Student: The target is a CBS domain-containing protein from Alphaproteobacteria.

Target sequence: MNATSNLAYRDSSVVVATAERSLRHVAELLARHRIGCVVIVENEDKVCGIVSEHDVMRAVGKAGHEALSRPISDFMTTAVVTANKADTNQRLLAEMATHQFRHMLVVEKGKLVGIVSIGDLVRKYLEDAEADSGALRDHIRSA

Starting antibody Fv: VH: QVQLQQSGPDVVRPGVSVKISCKGSGYTFTDNPVHWVKQSHAKSLEWIGVILAYTGKIKYNQKFKGKAAITVDKSSSTAYLELARLTSEDSAIYYCASPEDDFLLEYWGQGTSVTVSS VL: DIVLTQSPATLSVTPGDSVSLSCRASQTVQTMLHWYQQKSHESPRLLIKYANERASGIPSRFSGSGSGTDFTLSINSVETEDFGMYFCQQDLLYPLTFGAGTKLELK

A model of the two together, with the target as the first chain:
């Protein structure tokens, strides 16, 4: 990864839900929006946690379909880890691997502006590698 | 099939309380939240609150705190809305509503008319 | 509280017309916007969930669109049974709120 690359996160549209909603509601949001994580809020500026696809699958794996009727607050991750927009993709990938996080919230001036996932970082890494290969290939052809 | 049957209309004097019932059939309130909605004479709809199925916690619209009290009797699958210290502004149709799996107001009772007259 | 503003307040139409009803939110509700129909002397009936998904048993002439703050309910070829009130509602944040409604009436 190039240290000067833009941080790989999705556009600032963050899907949210309140903690009293059912886990089924989160599962439906994840599927409808084709995303890996929903941010749990009390209001527009107060984050209470996150729930990922992995969290939903783990809950259903342990408790079966009954888990889907239980409130999000039973399953959400409350120790939310944040990243700054100026952070490098390499640093965040290393931090996620070391601490086994799959998602981090991106903040700017204290406001939530996005979510970055380990998949997003890997995708950006592969895109950067493809661009580097293309540049080398073009150099060889012109010689 | 899910049906919500509400108690009949009430005509009451100002200052008294009224208690509206909502009996569910085809499901149990242990599995489904129950919402209450007010429809005033101007046809506007206002959400009063919800009793959440799994936790039994109640969320009120702040506008109705101190006015409304929501309860459930799980053994009879009956939800209740009590309205205190009634005024003419409380004259409305009151609905119970319940989703099957979410907060979508999919099943509605027939409504209970409350008329406050002097 | 999230305010939902519906327009127009009244639509007068002839059966067979196609119409669009607007709902605008004071802040983003993402896709957590639902539409209800209420005929005279009846309870509300869920029409559209999550902005664009028809509820069970709703005819295909009803459709919804939008996200964020601007939403539209469309009725293609209005039928006589469609006259009544239409409400939008959000459940993204507490308290749940409704628009004031649009009355669809015979011209």
């Amino acid at each position: 990864m190039n240290a000067t690359s833009n941080l790989a996160y999705r556009d600032s549209s963050v899907v949210v839900a309140t903690a009293e909603r059912s886990l089924r509601h989160v599962a439906e949001l994840l599927a409808r929006h084709r995303i890996g994580c929903v941010v749990i809020v009390e209001n527009e500026d107060k984050v209470c946690g996150i729930v990922s696809e992995h969290d939903v699958m783990r809950a259903v794996g342990k408790a079966g379909h009954e888990a889907l009727s239980r409130p999000i607050s039973d399953f959400m991750t409350t120790a939310v880890v944040t990243a700054n927009k100026a952070d490098t993709n390499q640093r965040l990938l290393a931090e996620m691997a070391t601490h086994q996080f799959r998602h981090m919230l991106v903040v700017e001036k204290g406001k939530l502006v996005g979510i970055v996932s380990i998949g997003d970082l890997v995708r950006k890494y592969l895109e950067d590698a493809e661009a580097d290969s293309g540049a080398l290939r073009d150099h060889i052809r012109s010689a | 099939q899910v049906q919500l049957q509400q108690s009949g209309p009430d005509v009451v004097r100002p200052g008294v309380s009224v208690k509206i019932s909502c009996k569910g059939s085809g499901y149990t309130f242990t599995d489904n939240p129950v919402h209450w909605v007010k429809q005033s004479h101007a046809k506007s709809l206002e959400w009063i609150g919800v009793i959440l199925a799994y936790t039994g916690k109640i969320k009120y619209n702040q506008k109705f705190k101190g006015k409304a009290a929501i309860t459930v009797d799980k053994s009879s699958s009956t939800a209740y809305l009590e309205l205190a210290r009634l005024t003419s502004e409380d004259s409305a149709i009151y609905y119970c509503a319940s989703p099957e799996d979410d907060f979508l107001l999919e099943y509605w009772g027939q409504g209970t008319s409350v008329t406050v007259s002097s | 509280d999230i305010v939902l503003t519906q327009s127009p307040a009244t639509l007068s139409v002839t059966p067979g017309d196609s119409v669009s009803l607007s709902c605008r939110a004071s802040q983003t509700v993402q896709t957590m916007l639902h539409w209800y129909q209420q005929k005279s002397h009846e309870s509300p009936r869920l029409l559209i969930k999550y902005a664009n998904e028809r509820a069970s048993g709703i005819p295909s002439r009803f459709s919804g669109s939008g996200s964020g703050t601007d939403f539209t309910l469309s009725i293609n070829s209005v039928e006589t049974e469609d006259f009544g009130m239409y409400f939008c509602q959000q459940d993204l944040l507490y308290p749940l709120t409704f628009g004031a409604g649009t009355k669809l009436e015979l011209k």

Every structure and outcome here comes from computed predictions, not from measurement.

With each chain numbered sequentially, the first mutant is VL Asp91Leu. The aspartate makes a salt bridge and a backbone hydrogen bond with target Arg21. What happens?

Tutor: It is predicted to bind far worse than the start, which remains the working design. No reliable pose emerges, but leucine cannot pair with a positive charge, so the lost salt bridge is a likely cause.

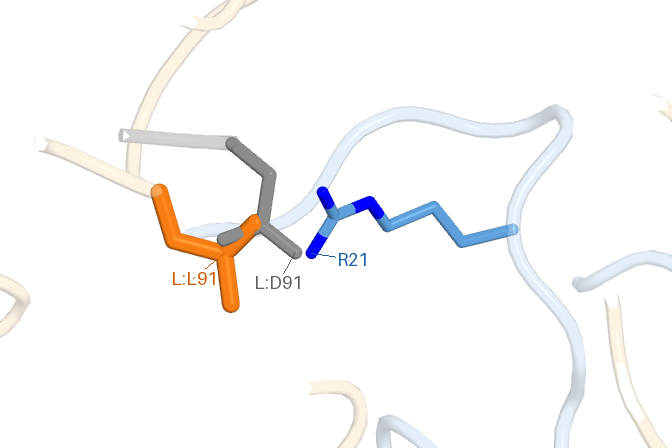
VL Asp91Leu beside target Arg21, with the old side chain gray, the new one orange and the target blue. These views use one predicted model apiece and draw its polar contacts as dashes; the discussion ignores those that don't recur across predictions.

Student: VL Gln30 hydrogen-bonds to the backbone of target Val14 and Val16 and rests against Val15. How does VL Gln30Asn fare?

Tutor: It comes out far behind in the prediction, with its placement uncertain. Asparagine keeps the amide but is one carbon shorter, and may fail to reach that backbone.

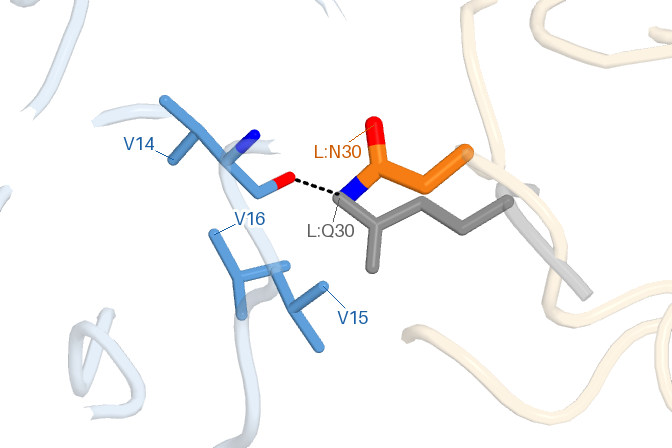
VL Gln30Asn with target Val14, Val15 and Val16.

Student: What about VL Thr31Pro? The threonine lies against target His33 and hydrogen-bonds to it.

Tutor: Predicted binding is much worse, and there is no dependable structure to inspect. Proline lacks the hydroxyl and restricts the backbone, so it could both remove the bond and distort the loop.

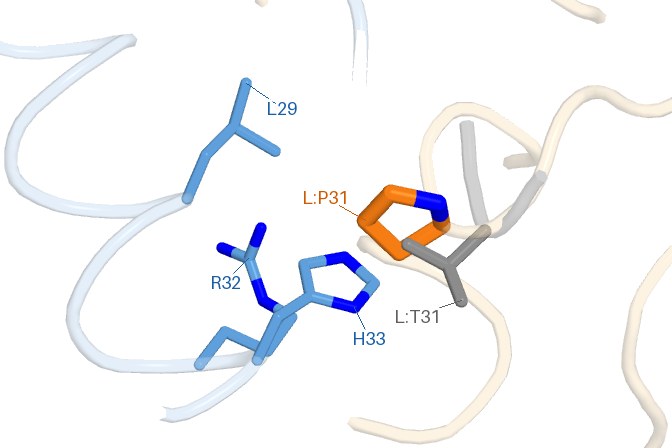
VL Thr31Pro laid onto the earlier design's pose, near target Leu29, Arg32 and His33.

Student: VL Leu93 only grazes target Thr18, Val41, Asn43 and Glu44. What does VL Leu93Val do?

Tutor: That mutant falls far behind in the prediction and cannot be placed with confidence. The shorter valine probably withdraws from this patch, and its branching next to the backbone may disturb the loop.

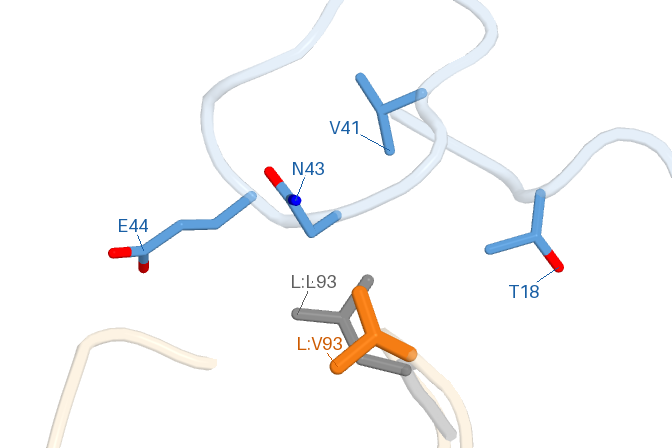
VL Leu93Val with target Thr18, Val41, Asn43 and Glu44.

Student: VH Phe103 sits against target Arg21. How about VH Phe103Trp?

Tutor: It is predicted to bind worse. The pose is too uncertain to give new contacts, though the larger ring may crowd the space around that arginine.

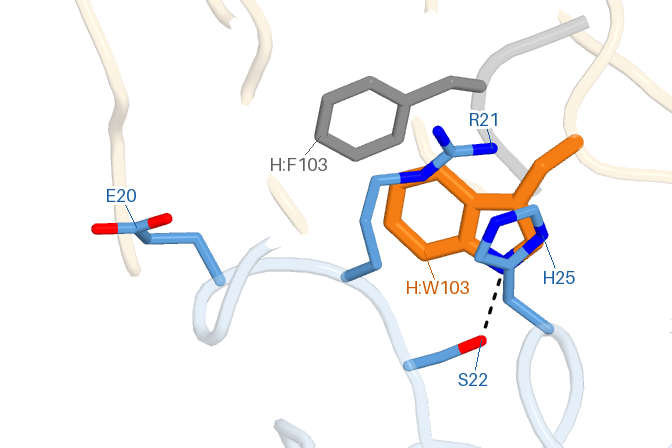
VH Phe103Trp with target Glu20, Arg21, Ser22 and His25.

Student: And VH Tyr54Glu, where the tyrosine leans on target Arg70 and Pro71?

Tutor: The prediction puts it far behind, without a trustworthy pose. A negative charge near an arginine might seem helpful, but glutamate probably cannot replace the broad surface of the ring. The starting sequence is still the working design.

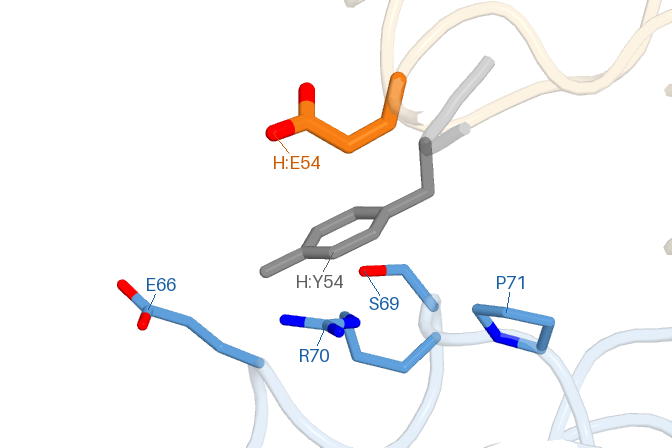
VH Tyr54Glu with target Glu66, Ser69, Arg70 and Pro71.

Student: VL Tyr50 lies against target Arg32. What comes of VL Tyr50Asp?

Tutor: Predicted binding is about the same, so the swap is not kept. The aspartate still touches target Arg32 and adds a salt bridge to it. Elsewhere, VH Asp102 gains hydrogen bonds to target Ser22 and loses its closeness to the like-charged target Glu28, while VL Tyr94 gains a hydrogen bond to target Glu20. These gains may only offset the loss of the ring.

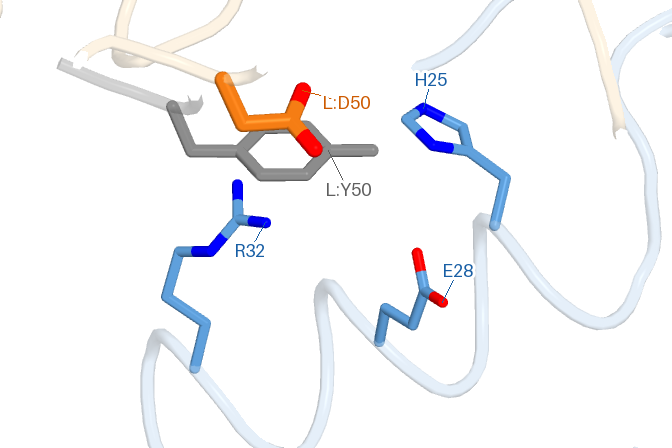
VL Tyr50Asp with target His25, Glu28 and Arg32.

Student: What does VL Leu93Phe do, given the leucine's faint contact with target Thr18, Val41, Asn43 and Glu44?

Tutor: It comes out ahead in the prediction and becomes the working design. Phenylalanine settles against those same residues, apparently filling space that leucine leaves open. This fits the valine result too: the position seems to reward reach and surface area.

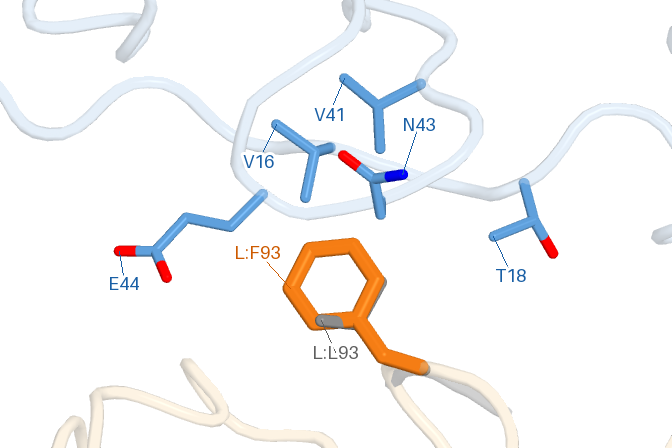
VL Leu93Phe with target Val16, Thr18, Val41, Asn43 and Glu44.

Student: VL Glu53 forms a salt bridge with target Arg32. What if the charge is reversed by VL Glu53Lys?

Tutor: The prediction is about level with the working design, and the glutamate stays. Lysine makes no lasting contact with the target. The salt bridge seems to contribute little, perhaps because water competes well for both charges.

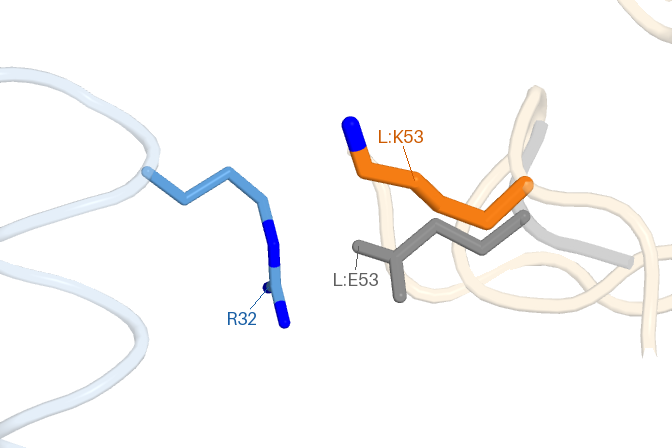
VL Glu53Lys beside target Arg32.

Student: How does VL Asp91Trp do? The aspartate has that salt bridge and backbone hydrogen bond to target Arg21.

Tutor: This mutant is predicted to bind far worse and is dropped. The backbone bond survives and the ring rests on the arginine, but the salt bridge is gone. Together with the leucine swap, this suggests that hydrophobic contact cannot stand in for the charge here.

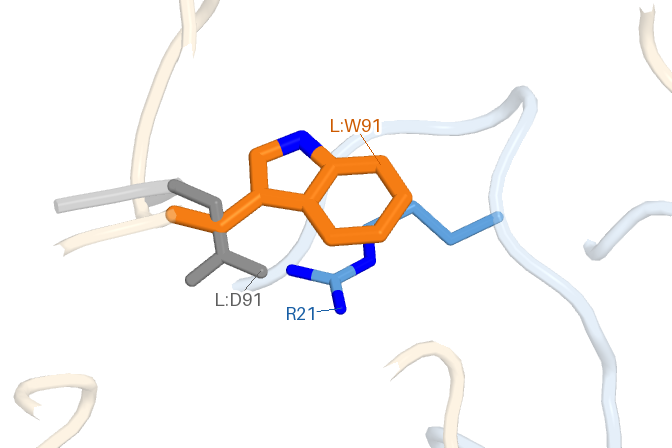
VL Asp91Trp beside target Arg21.

Student: VL Met32 touches target His25. What is the result of VL Met32Glu?

Tutor: There is little change in the prediction, so methionine remains. Glutamate hydrogen-bonds to target His25 and forms a salt bridge with target Arg32, while VL Gln30 loses its bond to the backbone of target Val14. The gains and the loss may roughly cancel.

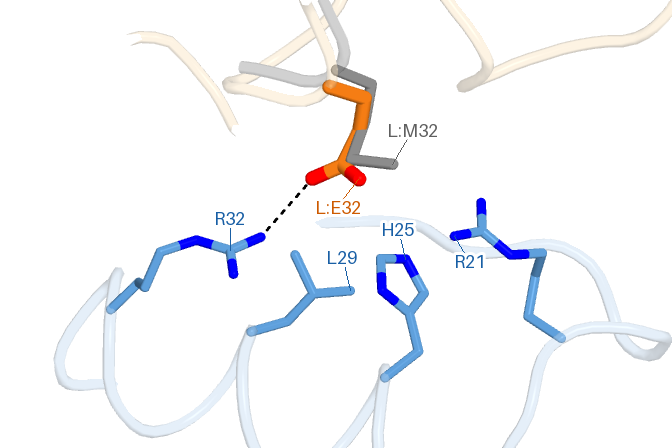
VL Met32Glu with target Arg21, His25, Leu29 and Arg32.

Student: VL Asn52 has no consistent contact with the target. What about VL Asn52Asp?

Tutor: It roughly ties with the working design in the prediction and is not carried forward. The aspartate does form a salt bridge with target Arg32, which again suggests that pairing with this arginine is worth little.

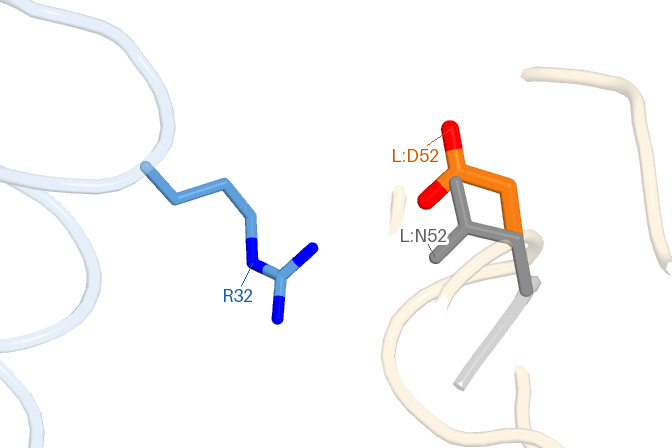
VL Asn52Asp beside target Arg32.

Student: And VH Val34Ile? That valine also lacks a stable contact with the target.

Tutor: Predicted binding is essentially unchanged, and valine is retained. Isoleucine does not engage the target either, so this mild swap is probably just tolerated. VH Asp102 picks up hydrogen bonds to target Ser22, with no evident benefit.

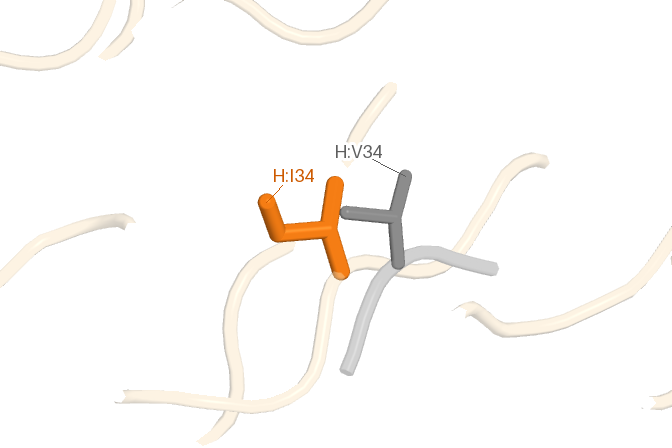
VH Val34Ile, with no target residue close enough to draw.

Student: In the working design, VL Tyr94 rests against target Glu20. How does VL Tyr94His compare?

Tutor: The two come out about even in the prediction, so tyrosine stays. Histidine keeps the contact, suggesting that either ring can serve. VH Lys59 also comes to lie against target Glu20, and VH Asp102 hydrogen-bonds to target Ser22, without shifting the outcome.

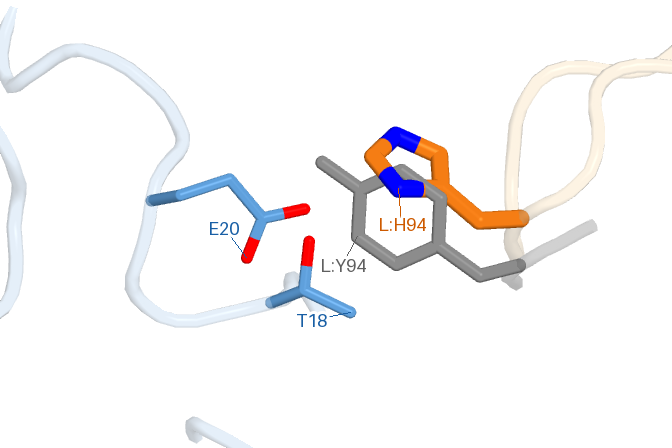
VL Tyr94His with target Thr18 and Glu20.

Student: What happens with VH Phe103Ser, which replaces the ring lying against target Arg21?

Tutor: It is predicted to bind better, and the swap joins the working design. Serine hydrogen-bonds to that arginine. Meanwhile VH Leu52 moves from target Glu20 to Pro71, and VH Tyr54 gains contact with target Glu66 and Ser69. Since tryptophan falls behind here, a small polar side chain may suit the arginine and give VH room to settle differently.

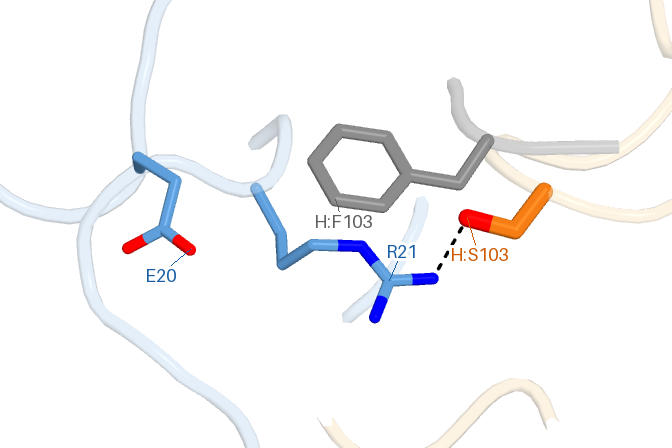
VH Phe103Ser with target Glu20 and Arg21.

Student: Which design is best overall?

Tutor: VL Leu93Phe + VH Phe103Ser, which is predicted to bind far better than the start, although confidence in its modelled interface is only moderate.

Final design: VH: QVQLQQSGPDVVRPGVSVKISCKGSGYTFTDNPVHWVKQSHAKSLEWIGVILAYTGKIKYNQKFKGKAAITVDKSSSTAYLELARLTSEDSAIYYCASPEDDSLLEYWGQGTSVTVSS VL: DIVLTQSPATLSVTPGDSVSLSCRASQTVQTMLHWYQQKSHESPRLLIKYANERASGIPSRFSGSGSGTDFTLSINSVETEDFGMYFCQQDLFYPLTFGAGTKLELK

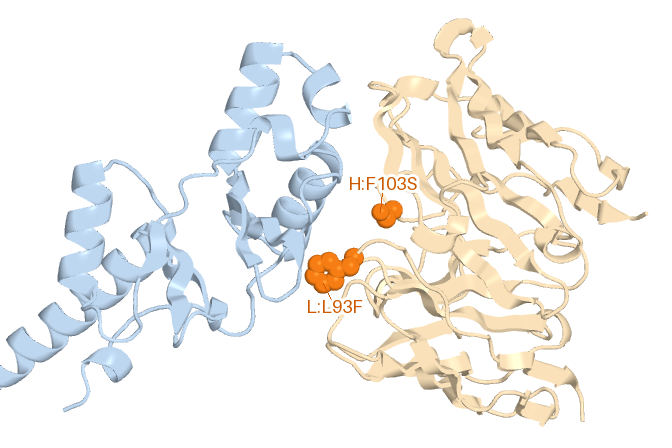
The whole final complex, with the target pale blue, the binder pale orange, and the VL Leu93Phe + VH Phe103Ser side chains as orange spheres.

Student: So what does this target want from a binder?

Tutor: The predictions favor polar partners around target Arg21: a negative charge from VL Asp91 and a small hydrogen-bonding side chain such as VH Ser103. VH Asp102 also forms a salt bridge there, though no swap tests it. They favor aromatic rings on two other patches, with VL Phe93 covering target Thr18, Val41, Asn43 and Glu44, and VH Tyr54 lying near target Arg70. They also favor keeping VL Gln30, long enough to reach the target backbone, and VL Thr31 over proline, even though its contact with target His33 is absent from the final model.

The swaps to avoid are those that put a hydrophobic residue in place of VL Asp91, shorten VL Gln30 or the side chain at VL 93, trade the VH Tyr54 ring for an acid, or add bulk at VH 103. Adding or removing salt bridges to target Arg32 hardly changes predicted binding, so the worth of a charge pair appears to depend on where it sits.